# Nanobody mutations against a bacterial DUF3263 protein

The target is a bacterial DUF3263 domain-containing protein.

Target sequence: MGGDGGLTGEEVAVLALERRGWATPGAKERAIREELGLAPVRYYQLLNALLDAPRALAHDPVTVNRLRRVREVRRAERA

Starting nanobody, numbered sequentially: QVQLQESGGGLVQAGGSLRLSCAASGRTSPILSMGWYRQAPGKEREFVATITLSGRTKYADSVKGRFTISRDNAKNTVYLQMNSLKPEDTAVYYCAASTSFNGGLGEKDDRVDYWGQGTQVTVSS

Folding the sequences together gives this model.
């Protein structure tokens, strides 16, 4: 339970943005920039760090585990 | 569930200032946009100001230059600094929040997911 060491509002928003379905990559990028105020590079750096954080896994295990699998596939494709 | 608690309302003379605060609780929801709406007796609720998580603001024309919205993202708290108050600013002021990726709060209140209970602001002449 991450009550004391729970996620920041920004971290909650990043995971929520990933959990929500997006009709197009453009719509997702617009939400990242407009709703979170993040450049895409910073957003994905944050997300990558969150995927390794136990606090994020505790908060939204379904989303985090799904995204870990996507990251593993992409890393294998570049190898 | 998000709960919104307003404070800072009261009675003030025309030309005076007030600062409203609204704290959001319920930390599992993404508090994306926060804002203020107001309702005077016999009138429909109207938009006052909004601020996004990124700090982008929008104001109703009737308050531009006099009111300033700000937020503390760490505390999930939004503030409304009201200067140069006029009798026509008299209303119940409602804090509002959106937890949906919907472009933020605006003139229509159809994007509000959570409302506060309201705080009375009365400006005497």
């Amino acid at each position: 339970m991450g009550g004391d060491g729970g996620l920041t509002g920004e971290e909650v928003a990043v995971l929520a943005l990933e959990r929500r379905g997006w009709a197009t990559p453009g719509a997702k990028e617009r939400a990242i920039r407009e709703e979170l105020g993040l450049a895409p590079v910073r957003y994905y750096q944050l997300l990558n760090a969150l995927l390794d954080a136990p606090r994020a896994l505790a908060h939204d295990p379904v989303t985090v585990n799904r995204l870990r699998r996507v990251r593993e596939v992409r890393r294998a494709e570049r190898a | 569930q998000v709960q919104l608690q307003e404070s800072g309302g009261g009675l003030v003379q025309a030309g005076g200032s007030l600062r409203l605060s609204c704290a959001a609780s319920g930390r599992t929801s993404p508090i994306l946009s926060m804002g203020w709406y107001r309702q005077a007796p016999g009138k429909e609720r109207e938009f006052v100001a909004t601020i996004t998580l990124s700090g982008r603001t929008k104001y109703a024309d009737s308050v531009k230059g006099r009111f300033t919205i700000s937020r503390d993202n760490a505390k999930n708290t939004v503030y409304l600094q009201m200067n140069s108050l006029k009798p026509e600013d008299t209303a119940v002021y409602y804090c509002a929040a959106s937890t949906s990726f919907n472009g933020g709060l605006g003139e229509k209140d159809d994007r509000v997911d959570y409302w506060g209970q309201g705080t009375q602001v009365t400006v005497s002449s």

All structures and binding outcomes here are computational predictions, not assay measurements.

## S54D

If S54D is made in the starting nanobody, the first incumbent, is it worth keeping?

Result: No, predicted binding declines sharply. S54, in the binder's CDR2 loop, grazes target residues E34, E35, L36 and G37, and the mutant has no reliable bound pose. Aspartate may be too large for this spot, and the nearby glutamates could also repel its charge.

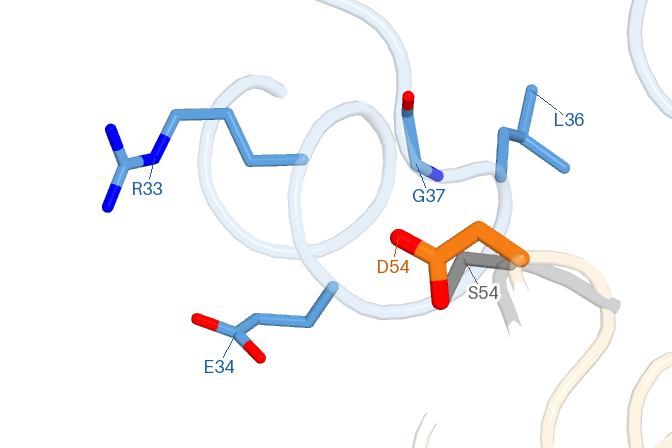
S54D laid onto the incumbent's pose near target R33, E34, L36 and G37, with the old side chain gray, the new one orange and target residues blue. Each close-up shows one of several predicted models, with close polar atoms joined by dashes; the text counts only contacts that most of the models share.

## P30I

Does P30I make a stronger or weaker binder?

Result: Much weaker, by prediction. P30 in CDR1 rests against V12, A13 and A16 on a target helix, whereas the mutant cannot be placed with confidence. Isoleucine is also nonpolar, so proline's compact ring or its restraint on the backbone probably matters.

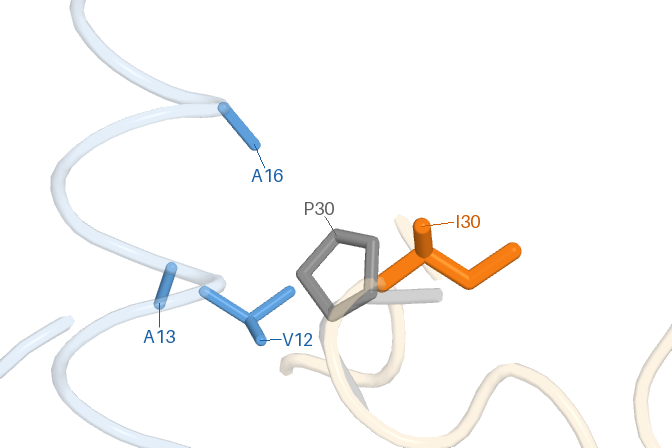
P30I overlaid on the incumbent's pose, with target V12, A13 and A16.

## F101W

Is the F101W mutant a poorer binder than the incumbent?

Result: Yes, it is predicted to be far poorer. F101 in CDR3 nestles against target A16, L17, R20, W22 and E35. With tryptophan, no convincing complex forms, suggesting that the larger double ring does not fit among these residues.

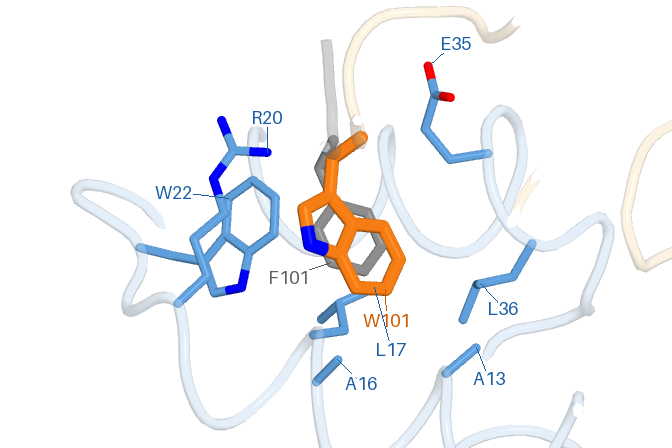
F101W among target A16, L17, R20, W22 and E35.

## G104R

How does G104R fare against the target, compared with the incumbent?

Result: It fares much worse in the prediction. G104 in CDR3 only brushes target E35, and the mutant's placement is uncertain. Although arginine could attract that glutamate, the loop may need glycine's small size or backbone freedom.

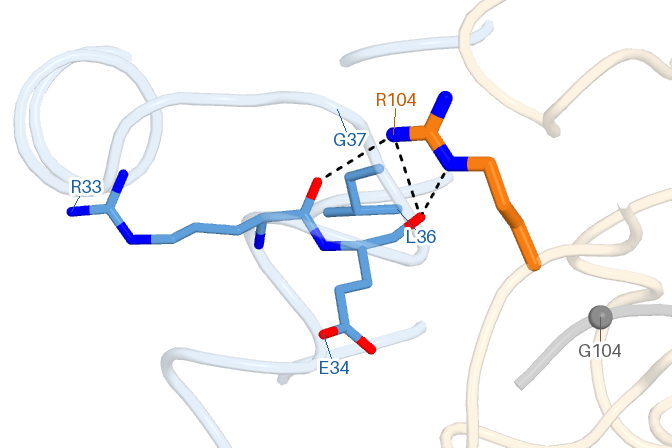
G104R with target R33, E34, L36 and G37.

## S33N

Is S33N worth adopting for binding purposes?

Result: No, computed binding declines. S33 in CDR1 makes marginal contact with target E35, and asparagine leaves the nanobody without a dependable pose. The larger amide may crowd its surroundings, though so faint a contact explains little.

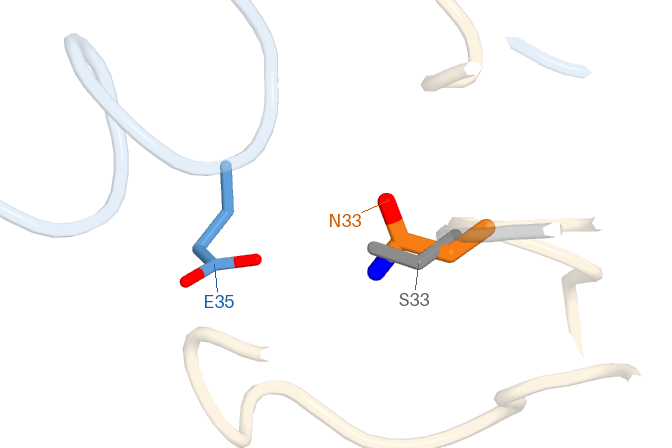
S33N beside target E35.

## R56S

With R56S, is the nanobody a stronger or weaker binder?

Result: It is expected to be much weaker. R56 in CDR2 just reaches target E34, while the serine mutant has no well-defined position on the target. The loss could reflect either reach or positive charge, which this mutation removes together.

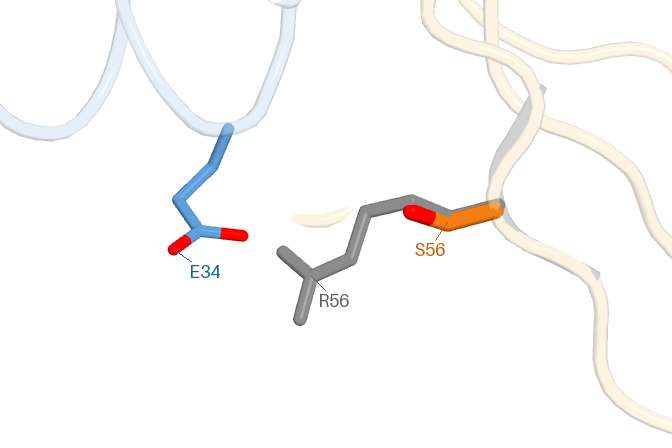
R56S superimposed on the incumbent's pose, near target E34.

## S54G

Does the S54G mutant bind more poorly than the incumbent?

Result: No, it is predicted to bind better, and it becomes the incumbent. Serine skims the target from E34 to G37, whereas glycine lightly meets only L36 and G37. Added contact at this position therefore does not explain the gain. Removing the side chain may let CDR2 turn more comfortably at the end of the target helix, which would also fit the loss with aspartate.

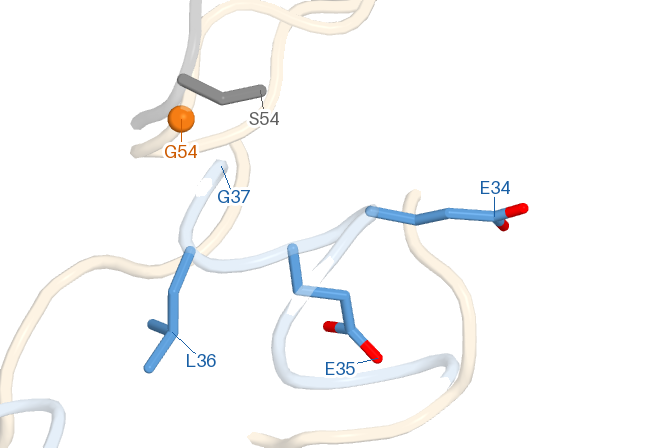
S54G alongside target E34, E35, L36 and G37.

## G103H

How does adding G103H compare with S54G alone?

Result: It fares worse in modelled binding. The backbone of G103 in CDR3 hydrogen-bonds to target E35. Histidine keeps only a glancing contact there, and binder P30 also loses its packing against target V12. A side chain here seems to disturb the fit beyond its own loop.

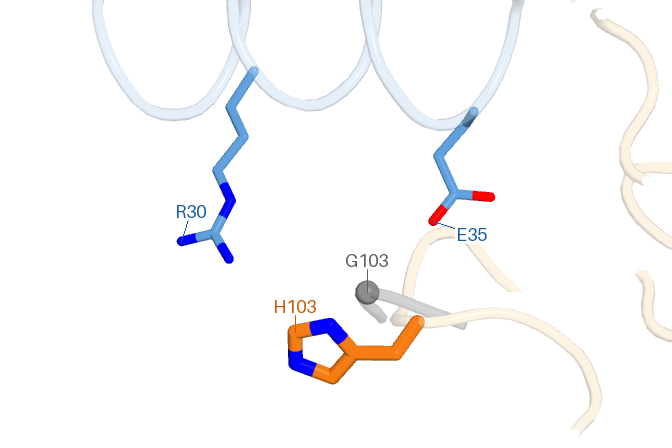
G103H with target R30 and E35.

## R56Y

If R56Y is adopted, is it worth keeping?

Result: Not especially; predicted binding barely changes, and the incumbent keeps R56. Tyrosine packs against target E34, which arginine only grazes. Since neutral tyrosine serves where serine does not, size and reach appear more important here than charge.

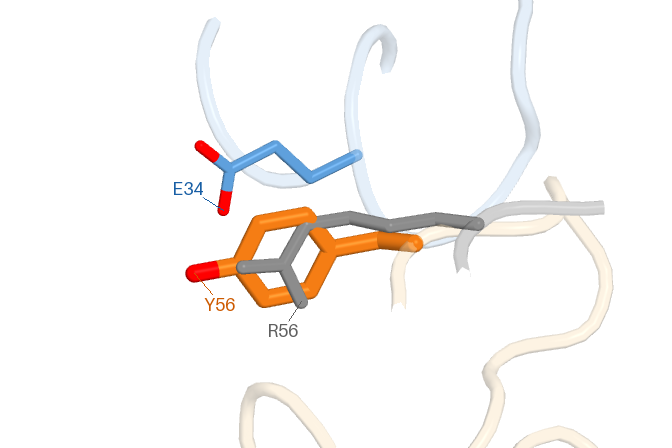
R56Y next to target E34.

## F101N

Does F101N strengthen or weaken binding?

Result: It greatly weakens predicted binding. In this incumbent, F101 lies against target A16, L17, R20, W22, E35 and L36, and its backbone hydrogen-bonds to R20. The mutant yields no trustworthy pose, probably because a small polar amide cannot replace a broad hydrophobic ring.

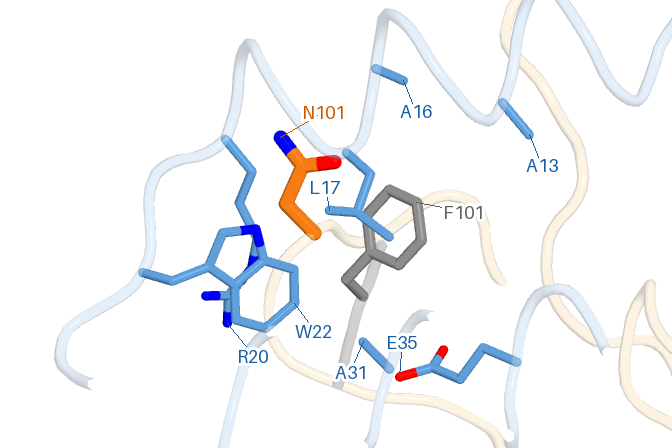
F101N laid onto the incumbent's pose, near target A16, L17, R20, W22 and E35.

## G104Y

Is G104Y a poorer binder of the target than the incumbent?

Result: Yes, far poorer as modelled. Binder G104 lightly touches target E35, and with tyrosine no credible binding arrangement emerges. An aromatic residue and a charged one both do badly here, which points to limited room or a backbone shape that favors glycine.

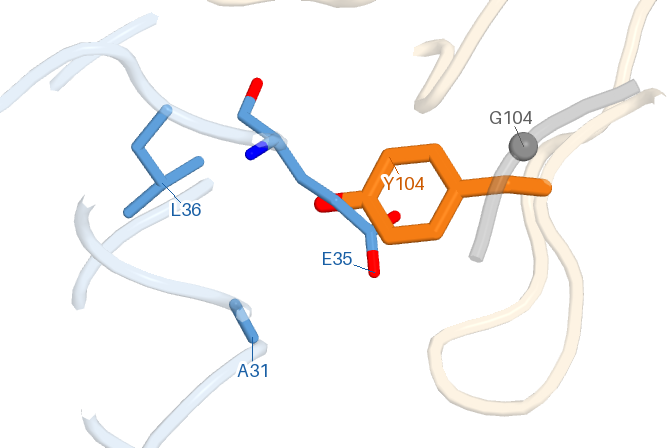
G104Y overlaid on the incumbent's pose, with target A31, E35 and L36.

## G54R

How does the G54R mutant fare beside the incumbent?

Result: Its predicted binding is much worse. Binder G54 sits at the edge of target L36 and G37, and the arginine mutant cannot be reliably positioned. Both charges are now disfavored, while glycine beats serine, so bulk or backbone geometry is the likelier constraint.

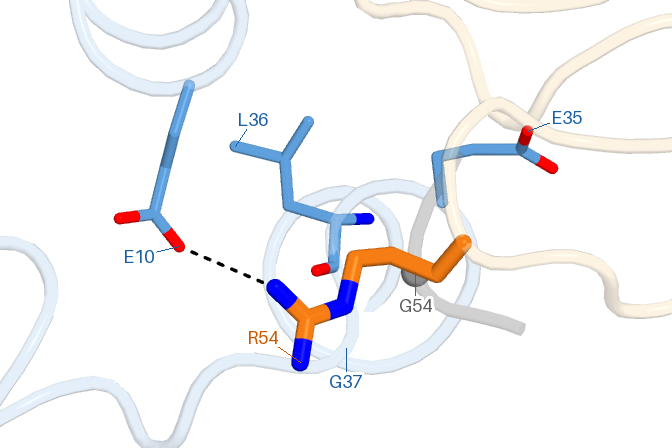
G54R with target E10, E35, L36 and G37.

## P30L

Does P30L earn a place in the design?

Result: No, expected binding falls steeply. The fit of binder P30 against target V12, A13 and A16 gives way to an uncertain pose. Leucine echoes isoleucine, supporting the inference that hydrophobicity cannot substitute for proline's shape.

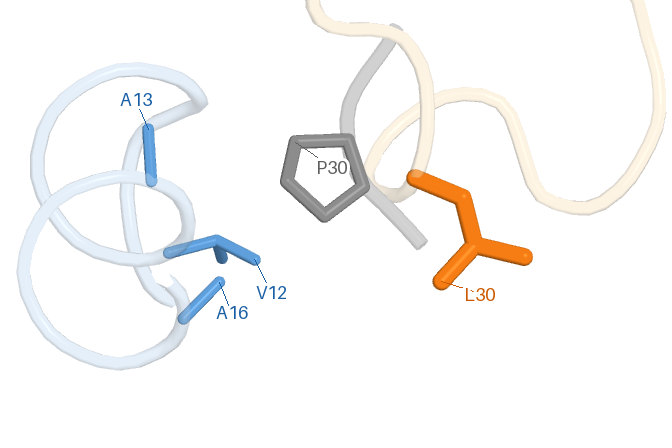
P30L superimposed on the incumbent's pose, beside target V12, A13 and A16.

## F101Y

If F101Y is made, is the result a stronger or weaker binder?

Result: A much weaker one, as computed. Binder F101 occupies the patch around target L17, R20 and W22, but the tyrosine mutant has no convincing pose. The only addition is a hydroxyl, which may lack room or be costly to bury without a partner.

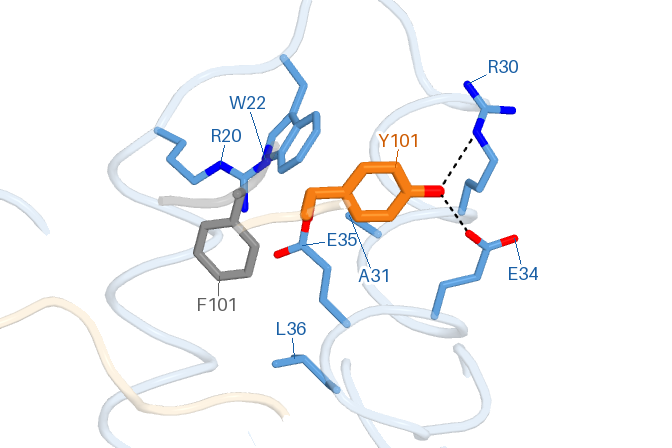
F101Y with target R20, W22, E34, E35 and L36.

## F101M

Does F101M leave the nanobody a poorer binder?

Result: Yes, by a wide predicted margin. The binder gives up the ring that contacts target L17, W22 and their neighbors, and its placement becomes unreliable. Methionine is hydrophobic, but its flexible chain probably cannot reproduce a flat, rigid packing surface.

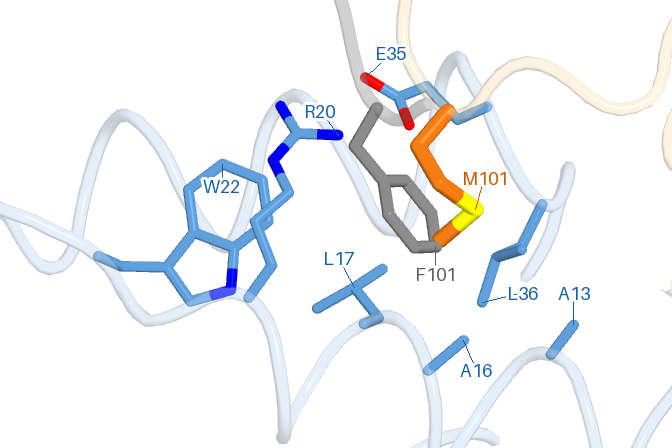
F101M among target A16, L17, R20, W22 and L36.

## L53I

How does L53I fare relative to the incumbent?

Result: It fares far better in the prediction, and it joins S54G in the new incumbent. L53 in CDR2 merely skims target G9, A13, E35 and L36, whereas isoleucine packs against G9, E10, A13 and L36. The two side chains are isomers, so shape is the likely cause. Branching nearer the backbone may seat isoleucine better against the helix surface left open by the small G9 and A13.

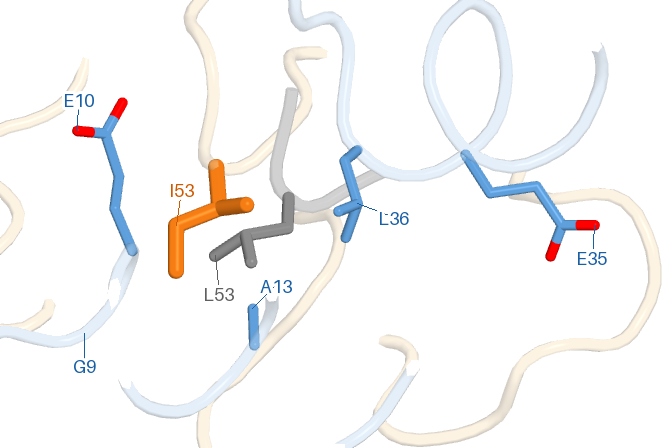
L53I with target G9, E10, A13, E35 and L36.

## F101L

Is F101L worth adding to L53I+S54G?

Result: No, modelled binding drops sharply. Leucine still packs against target L17, R20, W22 and E35, but loses phenylalanine's contacts with A16 and L36. Its backbone makes a hydrogen bond to R20 that this incumbent lacks. Elsewhere, binder L32 gains packing against target A13, while binder T52 loses it against target G37. The new contacts apparently cannot make up for a less completely filled patch.

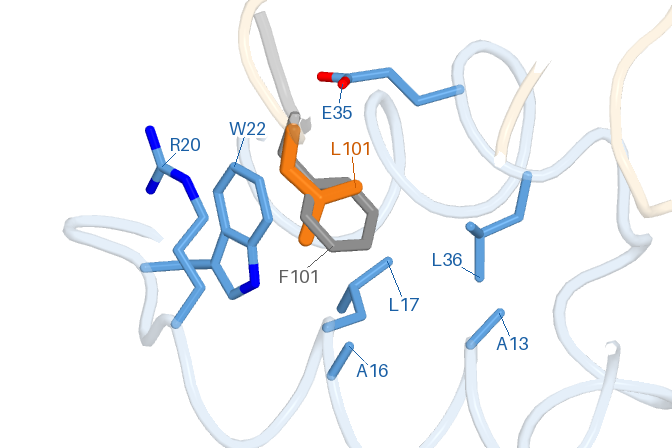
F101L amid target A16, L17, R20, W22, E35 and L36.

## T52G

Does T52G give a stronger or weaker binder?

Result: Much weaker, according to the prediction. T52 in CDR2 presses against target E35, L36 and G37 and hydrogen-bonds to the backbone of L36. Glycine retains only slight contact with L36 and G37. Backbone-to-backbone hydrogen bonds appear from binder I53 to target L36 and from binder R56 to target G37, but they seem not to replace threonine's packing and hydroxyl.

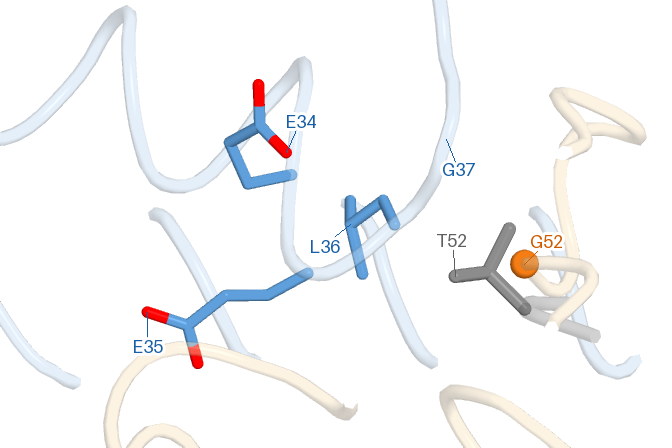
T52G beside target E34, E35, L36 and G37.

## The final design and the target's preferences

The best design in the series is L53I+S54G. It is predicted to bind far better than the starting nanobody, with moderate confidence in its modelled interface.

Final sequence: QVQLQESGGGLVQAGGSLRLSCAASGRTSPILSMGWYRQAPGKEREFVATITIGGRTKYADSVKGRFTISRDNAKNTVYLQMNSLKPEDTAVYYCAASTSFNGGLGEKDDRVDYWGQGTQVTVSS

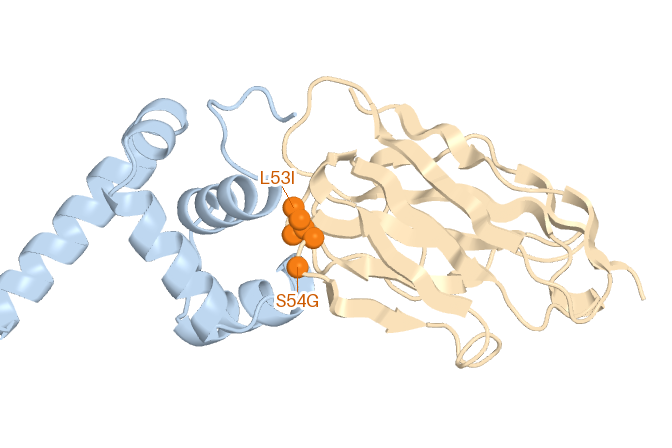
The whole final complex, with the target pale blue, the binder pale orange and the L53I+S54G changes as orange spheres.

The predictions favor closely fitted nonpolar side chains against the target's helices. Binder F101 covers target A16, L17, R20, W22, E35 and L36, and every replacement tried is far worse, whether aromatic, aliphatic or polar. Binder position 53 favors isoleucine over leucine against target G9, E10, A13 and L36. Position 30 favors proline, which in the final design rests on target V12 and A13.

Along target E34 to G37, the predictions favor hydrogen bonds and close backbone approach. Binder T52 and the backbone of G54 bond to the backbone of target L36, while the backbones of binder N102 and G103 bond to target E35. Binder position 56 suits a large side chain that reaches target E34, either arginine or tyrosine.

The predictions argue against adding bulk at binder glycines 54, 103 and 104, even when a charge looks complementary, and against enlarging S33 to asparagine. They also disfavor trimming T52 or R56, or exchanging P30 or F101 for another residue simply because it too is hydrophobic.